The target was a helix-turn-helix domain-containing protein from Komagataeibacter. Its binding site lay across helices and adjoining loops, where hydrophobic side chains sat among acidic ones.

Target sequence: MDIKPIRNDDDLDAAIAEVGRLMELNPERGSPDGDRLEVMADLVAAYEARHYPIGLPDPIDAILYRLEEKGMSRSQLCAEAGIAQSRLSDVLNRKRGLSMGMVRSFSRVLGLPADTLVQEYPVAAE

Starting nanobody: QVQLQESGGGLVQPGGSLRLSCAASGTESNLYFAGWYRQAPGKERELVASIISEGRFKYAESVEGRFTISRDNVKNTLYLQMNSLKPEDTAMYYCRDNRYFSWGQGTQVTVSS

Here is the predicted structure of the unmutated complex.
């Protein structure tokens, strides 16, 4: 079984084609093709993480998803972050942007990266 | 420890559309190497559409131009938009995380007049 490092984008393209081929074969975990798929996928992921980092998610979508993931209600978020429910509602409905105080509080309470929360995103005109 | 939950299947007339969803749970899965497979009665499970890393997609010839795979990284959810459905698309549709060799339970798609 011939596994090669990924040194450049041409190697990456070849590795991605090989991963696609292996996925089509639908190999079992632990088989020779399954082992090859697992290793090749790790090499592709590592190369792309270094050279083509994934863009950050939308801040409001990230907040909503993290609330759902944690099973935390909007009321609980308001209580822990020290903000009024109407203010949270305005933010989640994109009527008001996140303040720096909210960025700090939501980063702490929800475990979201501040880099995600400070991104510009559409806010509705009044 | 990746769990996958498919939804969105159903009965539809030929020419109709359906959108399948596959929600992944578990801190390890990001559906980075993932795909939709289908299995008709008496046939082997076949790859229908796949995402191979960021922005790379592959489709079976029988569905190319009609089906679209996509991923929502915030919701950790894989989608299959199926347009111009044909009776031969009738099958149980499965989502797979190919990095962790995890399968969902499947969602039935039936195309009949």
């Amino acid at each position: 079984m011939d596994i090669k490092p990924i040194r450049n984008d041409d190697d990456l393209d070849a590795a991605i084609a090989e991963v696609g081929r292996l996925m089509e074969l639908n190999p079992e975990r632990g088989s020779p093709d399954g082992d090859r798929l697992e290793v090749m996928a790790d090499l592709v992921a590592a190369y792309e993480a270094r050279h083509y980092p994934i863009g950050l998610p939308d801040p409001i979508d990230a907040i909503l998803y993290r609330l759902e993931e944690k099973g935390m209600s909007r009321s609980q978020l308001c209580a822990e972050a020290g903000i009024a429910q109407s203010r949270l509602s305005d933010v989640l409905n994109r009527k008001r942007g996140l303040s720096m105080g909210m960025v700090r509080s939501f980063s702490r309470v929800l475990g979201l990266p501040a880099d995600t929360l400070v991104q510009e995103y559409p806010v509705a005109a009044e | 420890q990746v769990q996958l939950q498919e939804s969105g299947g159903g009965l539809v007339q030929p020419g109709g559309s359906l959108r399948l969803s596959c929600a992944a749970s578990g801190t390890e899965s990001n559906l980075y190497f993932a795909g939709w497979y289908r299995q008709a009665p008496g046939k082997e499970r076949e790859l229908v559409a796949s995402i191979i890393s960021e922005g790379r997609f592959k489709y079976a010839e029988s569905v190319e131009g009609r089906f679209t795979i996509s991923r929502d990284n915030v919701k950790n959810t894989l989608y299959l938009q199926m347009n111009s459905l044909k009776p031969e698309d009738t099958a149980m549709y499965y989502c797979r995380d190919n990095r962790y060799f995890s399968w969902g339970q499947g969602t039935q798609v039936t195309v009949s007049s």

Numbering runs sequentially along each chain rather than by an antibody scheme, and residues are the nanobody's unless assigned to the target. All structures and effects on binding were predicted by a model, and none was measured.

## Mutant 1

Arg56 to Ile with Tyr100 to Gly came out far behind the starting design in the prediction. Arg56, in CDR2, had formed a salt bridge with target Asp13 and touched target Ile16. Tyr100, in CDR3, had hydrogen-bonded through its backbone to target Arg29. Glycine may have loosened that loop, but the mutant could not be placed reliably, leaving the cause open.

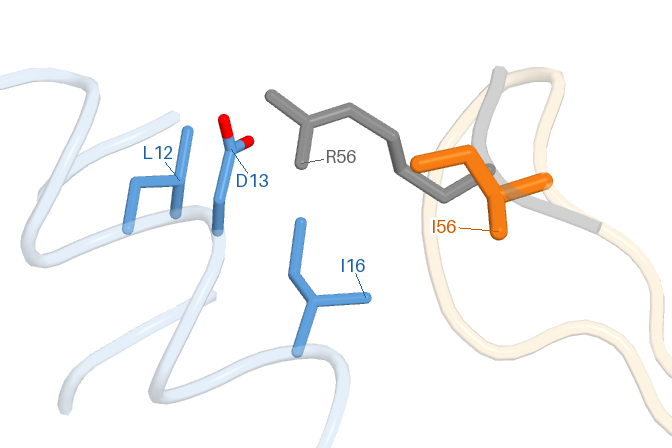
Arg56 to Ile near target Asp13 and Ile16, with the old side chain gray, the new one orange and target residues blue. Only one of the repeated predictions is pictured each time, with dashes for its possible hydrogen bonds; the text counts only contacts that most of the models share.

## Mutant 2

With Ser53 to Phe and Phe101 to Tyr, predicted binding was weaker. Ser53 had hydrogen-bonded to target Glu48, which phenylalanine's side chain cannot do. Phe101 had nestled among target Glu28, Arg29, Gly34, Leu37 and Glu38, where an added hydroxyl might not fit. The new contacts were uncertain.

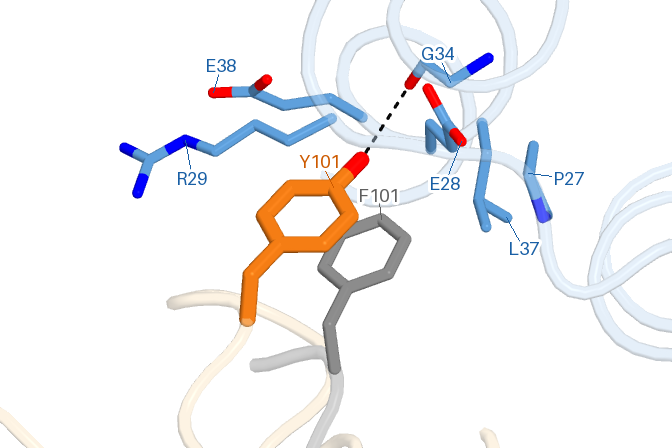
Phe101 to Tyr beside target Arg29, Gly34 and Leu37.

## Mutant 3

Ser50 to Leu and Arg99 to Lys left computed binding about level, and neither was kept. Leucine rested against target Met23, which serine had only grazed, while lysine preserved the salt bridge to target Asp42. Either positive side chain apparently suited position 99.

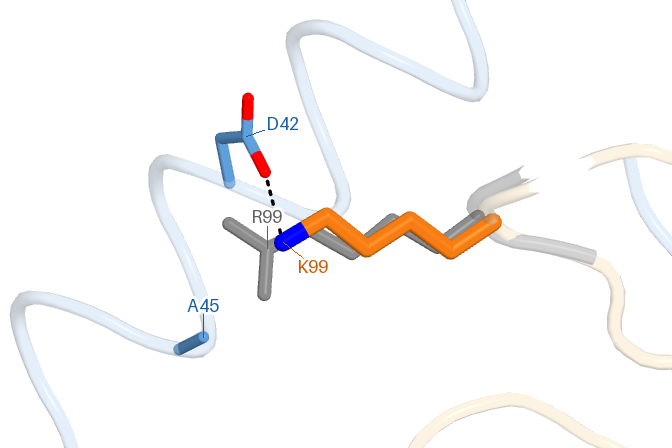
Arg99 to Lys near target Asp42 and Ala45.

## Mutant 4

Computed binding went down sharply with Ser50 to Arg and Phe101 to Tyr. No dependable pose emerged. Arginine may have been too long and charged for the space beside target Met23, although the tyrosine could also have contributed.

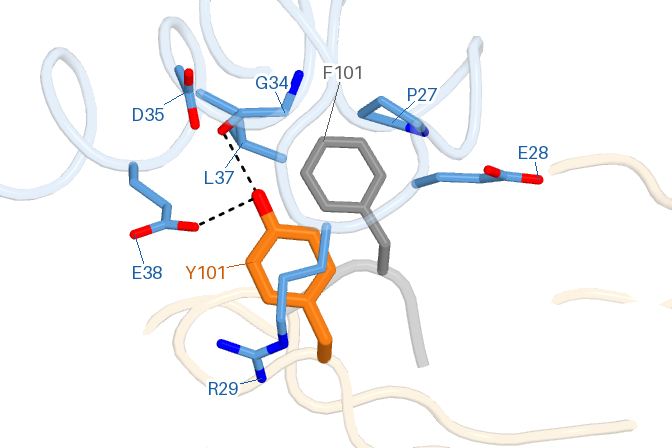
Phe101 to Tyr among target Glu28, Arg29, Leu37 and Glu38.

## Mutant 5

Arg56 to Ser plus Asn98 to Lys was far inferior by the score. Serine could not pair with target Asp13 as arginine had, and lysine put a charge where Asn98 had touched target Met23. Without a trustworthy pose, these remained possible explanations only.

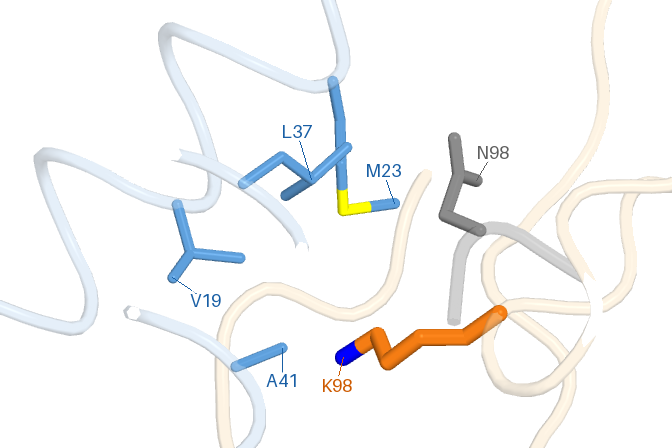
Asn98 to Lys, laid onto the earlier pose, near target Met23 and Leu37.

## Mutant 6

Ile52 to Leu and Asn98 to Leu weakened predicted binding. Ile52 had lain against target Ile16, Val19 and Gly20, and Asn98 against target Met23. Both replacements were hydrophobic, so shape may have been the difficulty, but the mutant's placement was unclear.

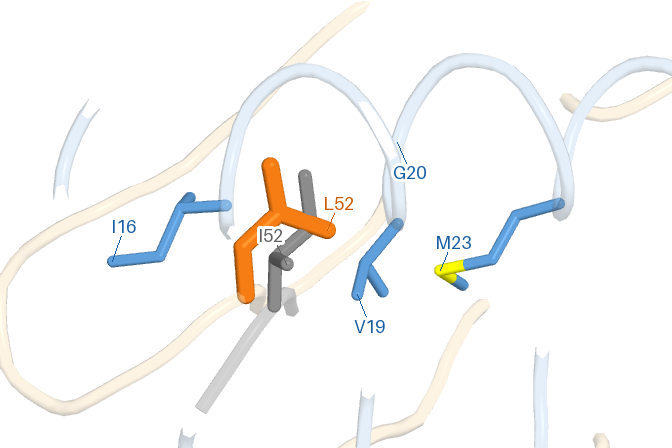
Ile52 to Leu beside target Ile16, Val19 and Gly20.

## Mutant 7

Phe33 to Lys with Arg99 to Gly fell far behind in the prediction. Phe33, in CDR1, had covered a hydrophobic patch of target Val19, Ala41, Val44 and Ala45. Burying a charge there would be costly, and glycine could not form the salt bridge to target Asp42. No convincing complex was obtained to test either idea.

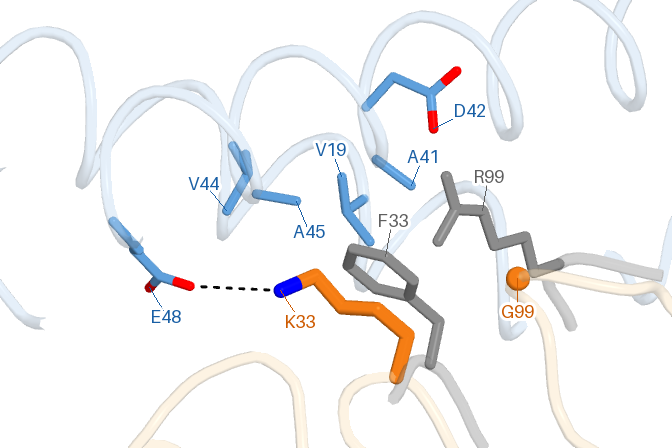
Phe33 to Lys and Arg99 to Gly near target Val19, Asp42 and Val44.

## Mutant 8

Tyr32 to Ser, Arg56 to Leu, Tyr100 to Phe and Phe101 to Tyr together lowered computed binding. Tyr32 had touched target Ala45 and Ile54 and hydrogen-bonded to target Glu48, a span probably beyond serine. The pose was unresolved, and no single substitution could be blamed.

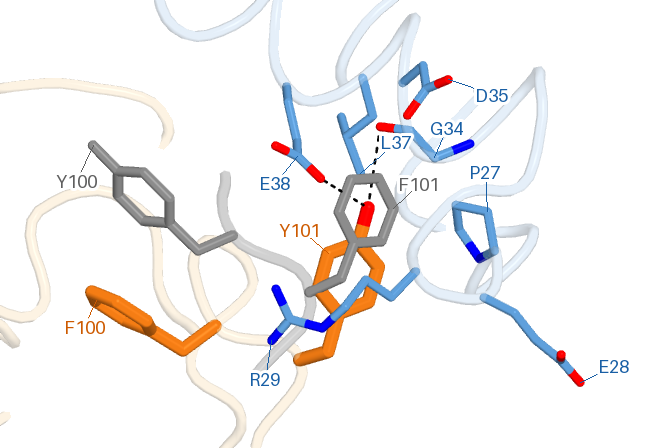
Phe101 to Tyr and Tyr100 to Phe near target Glu28, Arg29 and Leu37.

## Mutant 9

Predicted binding was much weaker after Tyr32 to Phe, Phe33 to Tyr, Gly35 to Arg and Arg56 to Leu. The mutant removed the hydroxyl suited to target Glu48, added one at the hydrophobic patch, and placed a bulky charge near target Met23. Any of these might have hurt, as its contacts could not be established.

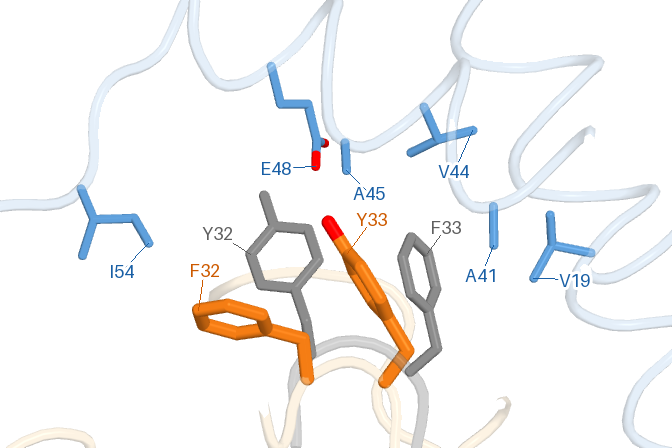
Phe33 to Tyr and Tyr32 to Phe, laid onto the earlier pose, near target Val19, Ala45 and Glu48.

## Mutant 10

Phe33 to Asn and Ile52 to Thr proved far inferior by the score. Both original side chains had contacted target Val19. Smaller, more polar replacements presumably covered this greasy surface poorly, though the modelled arrangement was unreliable.

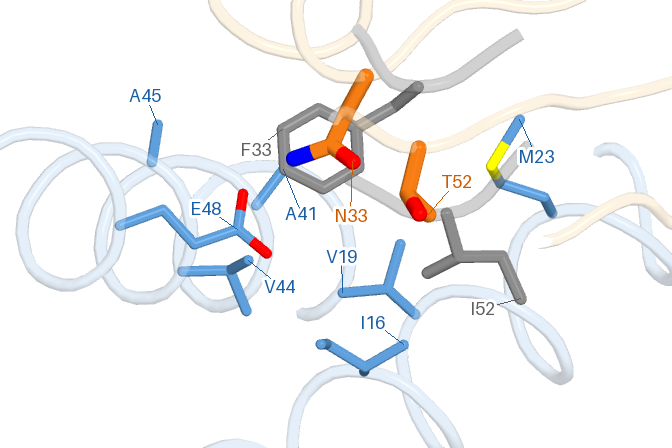
Phe33 to Asn and Ile52 to Thr around target Ile16, Val19 and Val44.

## Mutant 11

Phe33 to Leu, Gly35 to Ala, Arg96 to Asn and Asn98 to Ser made little difference to predicted binding and were not retained. Leu33 touched target Val19 and Met23, while Ala35 and Ser98 only brushed the target. Asn96 lost arginine's hydrogen bond to target Asn26. In this combination, a smaller hydrophobic residue evidently sufficed at 33.

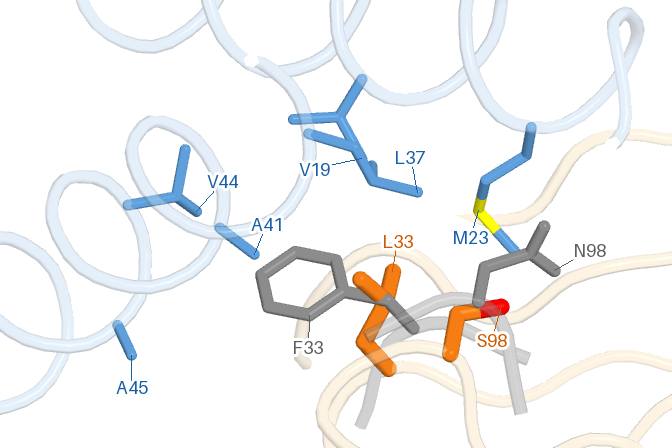
Phe33 to Leu and Asn98 to Ser near target Val19, Met23 and Leu37.

## Mutant 12

Tyr32 to Glu, Ser53 to Gln, Arg96 to Tyr and Asn98 to Gly came out behind in the prediction. Tyr32 and Ser53 had both hydrogen-bonded to target Glu48, which a glutamate at 32 might instead repel. The pose was too doubtful to confirm this.

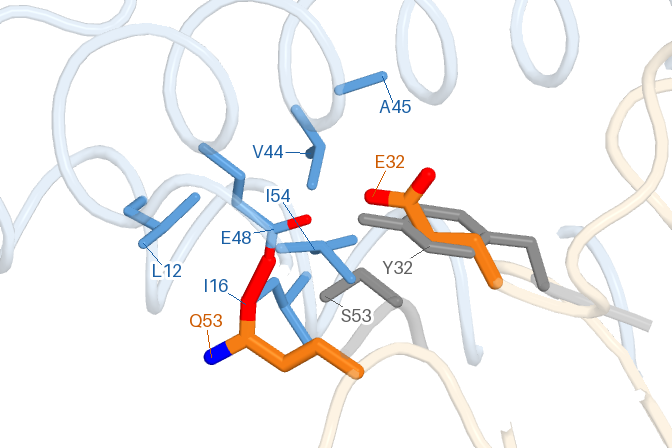
Ser53 to Gln and Tyr32 to Glu near target Ala45, Glu48 and Ile54.

## Mutant 13

With Glu54 to Leu and Arg56 to Val, predicted binding was stronger, and this became the best design so far. Glu54 had scarcely reached target Glu48 and Ile54, whereas leucine packed against both and against target Tyr52. Replacing a negative charge beside an acid with a hydrophobic group plausibly helped. Val56 still touched target Ile16, and the salt bridge to target Asp13 proved dispensable here.

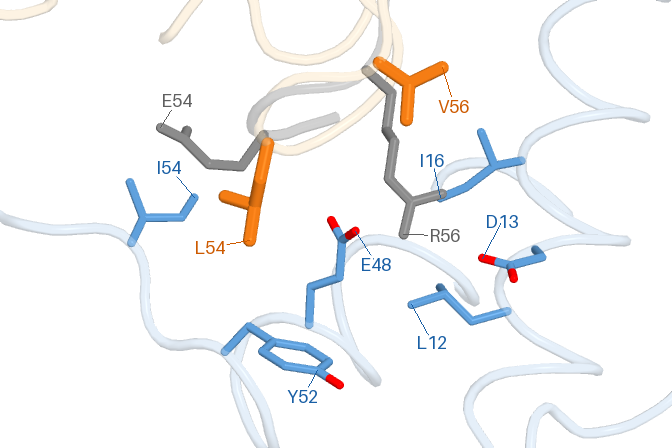
Glu54 to Leu and Arg56 to Val near target Asp13, Ile16, Glu48 and Tyr52.

## Mutant 14

Computed binding went up again with Ile52 to Val and Ser53 to Gly, and both were carried forward. Valine kept target Ile16 and Val19 but lost target Gly20. Glycine gave up serine's hydrogen bond to target Glu48, which the backbone of Leu54 now engaged. The smaller residues may have let CDR2 settle more comfortably.

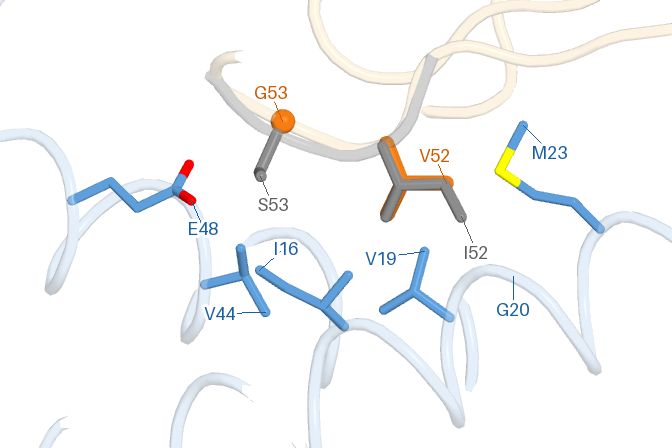
Ile52 to Val and Ser53 to Gly near target Ile16, Val19 and Glu48.

## Mutant 15

Ala34 to Phe, Gly53 to Thr, Arg96 to Val and Arg99 to Tyr were together inferior by the score to the best design so far. Phe34 remained peripheral. Thr53 hydrogen-bonded to target Glu48, but Tyr32 and Leu54 lost their bonds to it. Val96 no longer reached target Asn26 or Pro27, and Tyr99 replaced the salt bridge to target Asp42 with a hydrogen bond. These losses seemingly outweighed the new packing by Thr53 and Tyr99.

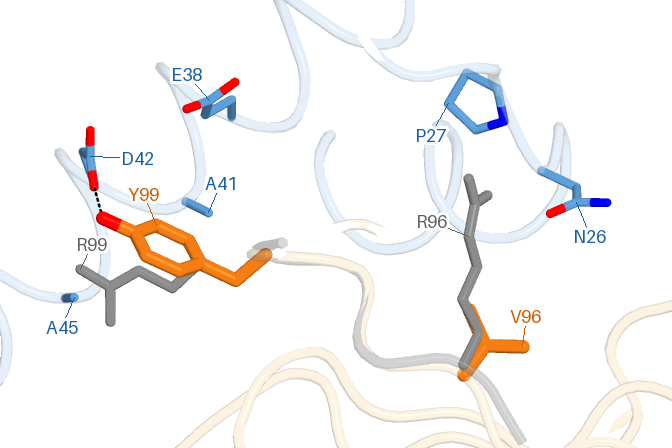
Arg99 to Tyr and Arg96 to Val near target Asn26, Pro27 and Asp42.

## Mutant 16

Glu28 to Gly, Asn30 to Arg, Ser50 to Leu and Tyr100 to Glu came out ahead in the prediction, and all were kept. Position 28 made no lasting contact before or after. Arg30 formed a new salt bridge with target Asp115, and the Glu100 backbone hydrogen-bonded to target Arg29. Leu50, Phe33 and Val52 closed around target Met23, while Leu47 left it. Reducing negative charge in CDR1 may have suited the acidic target, but credit could not be divided, and Leu50 had brought no net gain in mutant 3.

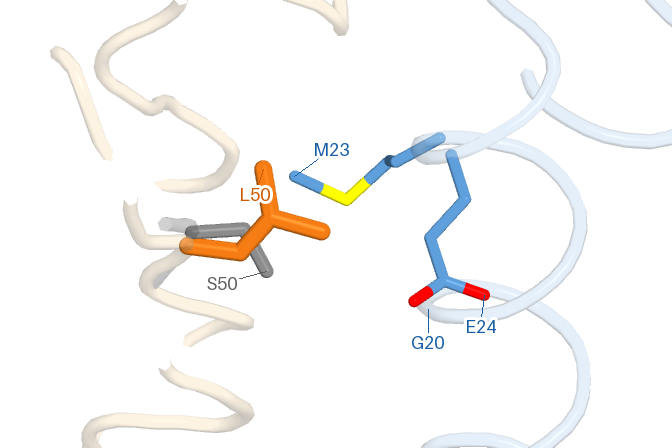
Ser50 to Leu beside target Gly20, Met23 and Glu24.

## Mutant 17

Ser29 to Ala and Gly55 to Ser left computed binding essentially unchanged and were not adopted. Neither position had held a steady contact. Ala29 merely grazed target Pro113, Ser55 stayed clear, and gains and losses elsewhere in CDR2 apparently balanced.

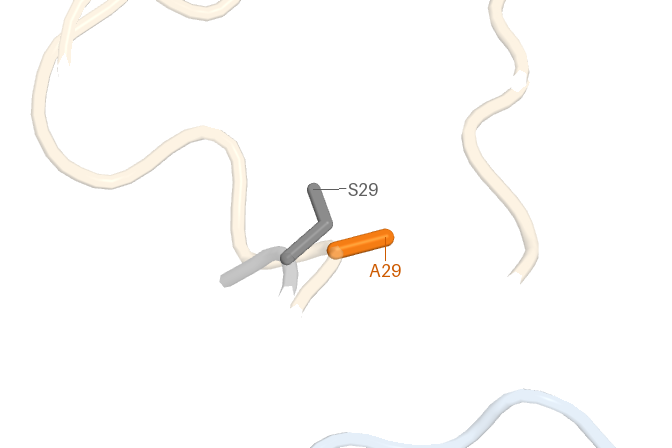
Ser29 to Ala, with no target residue near enough to draw.

## What the target favored

Mutant 16 was the best overall, combining its substitutions with those of mutants 13 and 14. Its predicted binding was far stronger than the starting design's, although its modelled interface was only moderately certain.

Final nanobody: QVQLQESGGGLVQPGGSLRLSCAASGTGSRLYFAGWYRQAPGKERELVALIVGLGVFKYAESVEGRFTISRDNVKNTLYLQMNSLKPEDTAMYYCRDNREFSWGQGTQVTVSS

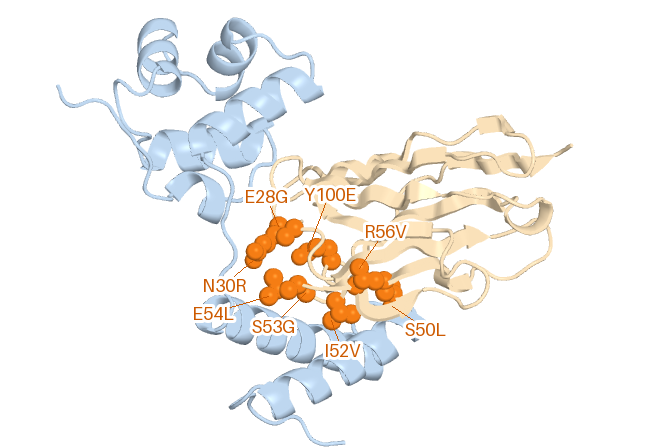
The final complex, with the target pale blue, the nanobody pale orange and the changed side chains as orange spheres.

The predictions favored a hydrophobic center, with Phe33, Leu50 and Val52 over target Met23 and its neighbors Ile16, Val19 and Val44. Leucine at 54 suited target Tyr52 and Ile54, and Phe101 lay against target Gly34 and Leu37. Around this center, they favored Tyr32 and the Leu54 backbone bonding to target Glu48, with glycine at 53 perhaps leaving them room. Positive side chains at 30, 58 and 99 paired with target Asp115, Glu24 and Asp42, respectively, while framework Tyr37 and Trp103 met target Asn26.

Because substitutions always came in groups, the cautions were tentative. The predictions argued against charged or polar residues at 33, arginine at 35 or 50, larger residues at 53, tyrosine at 101, and losing either the tyrosine at 32 or the positive charge at 99.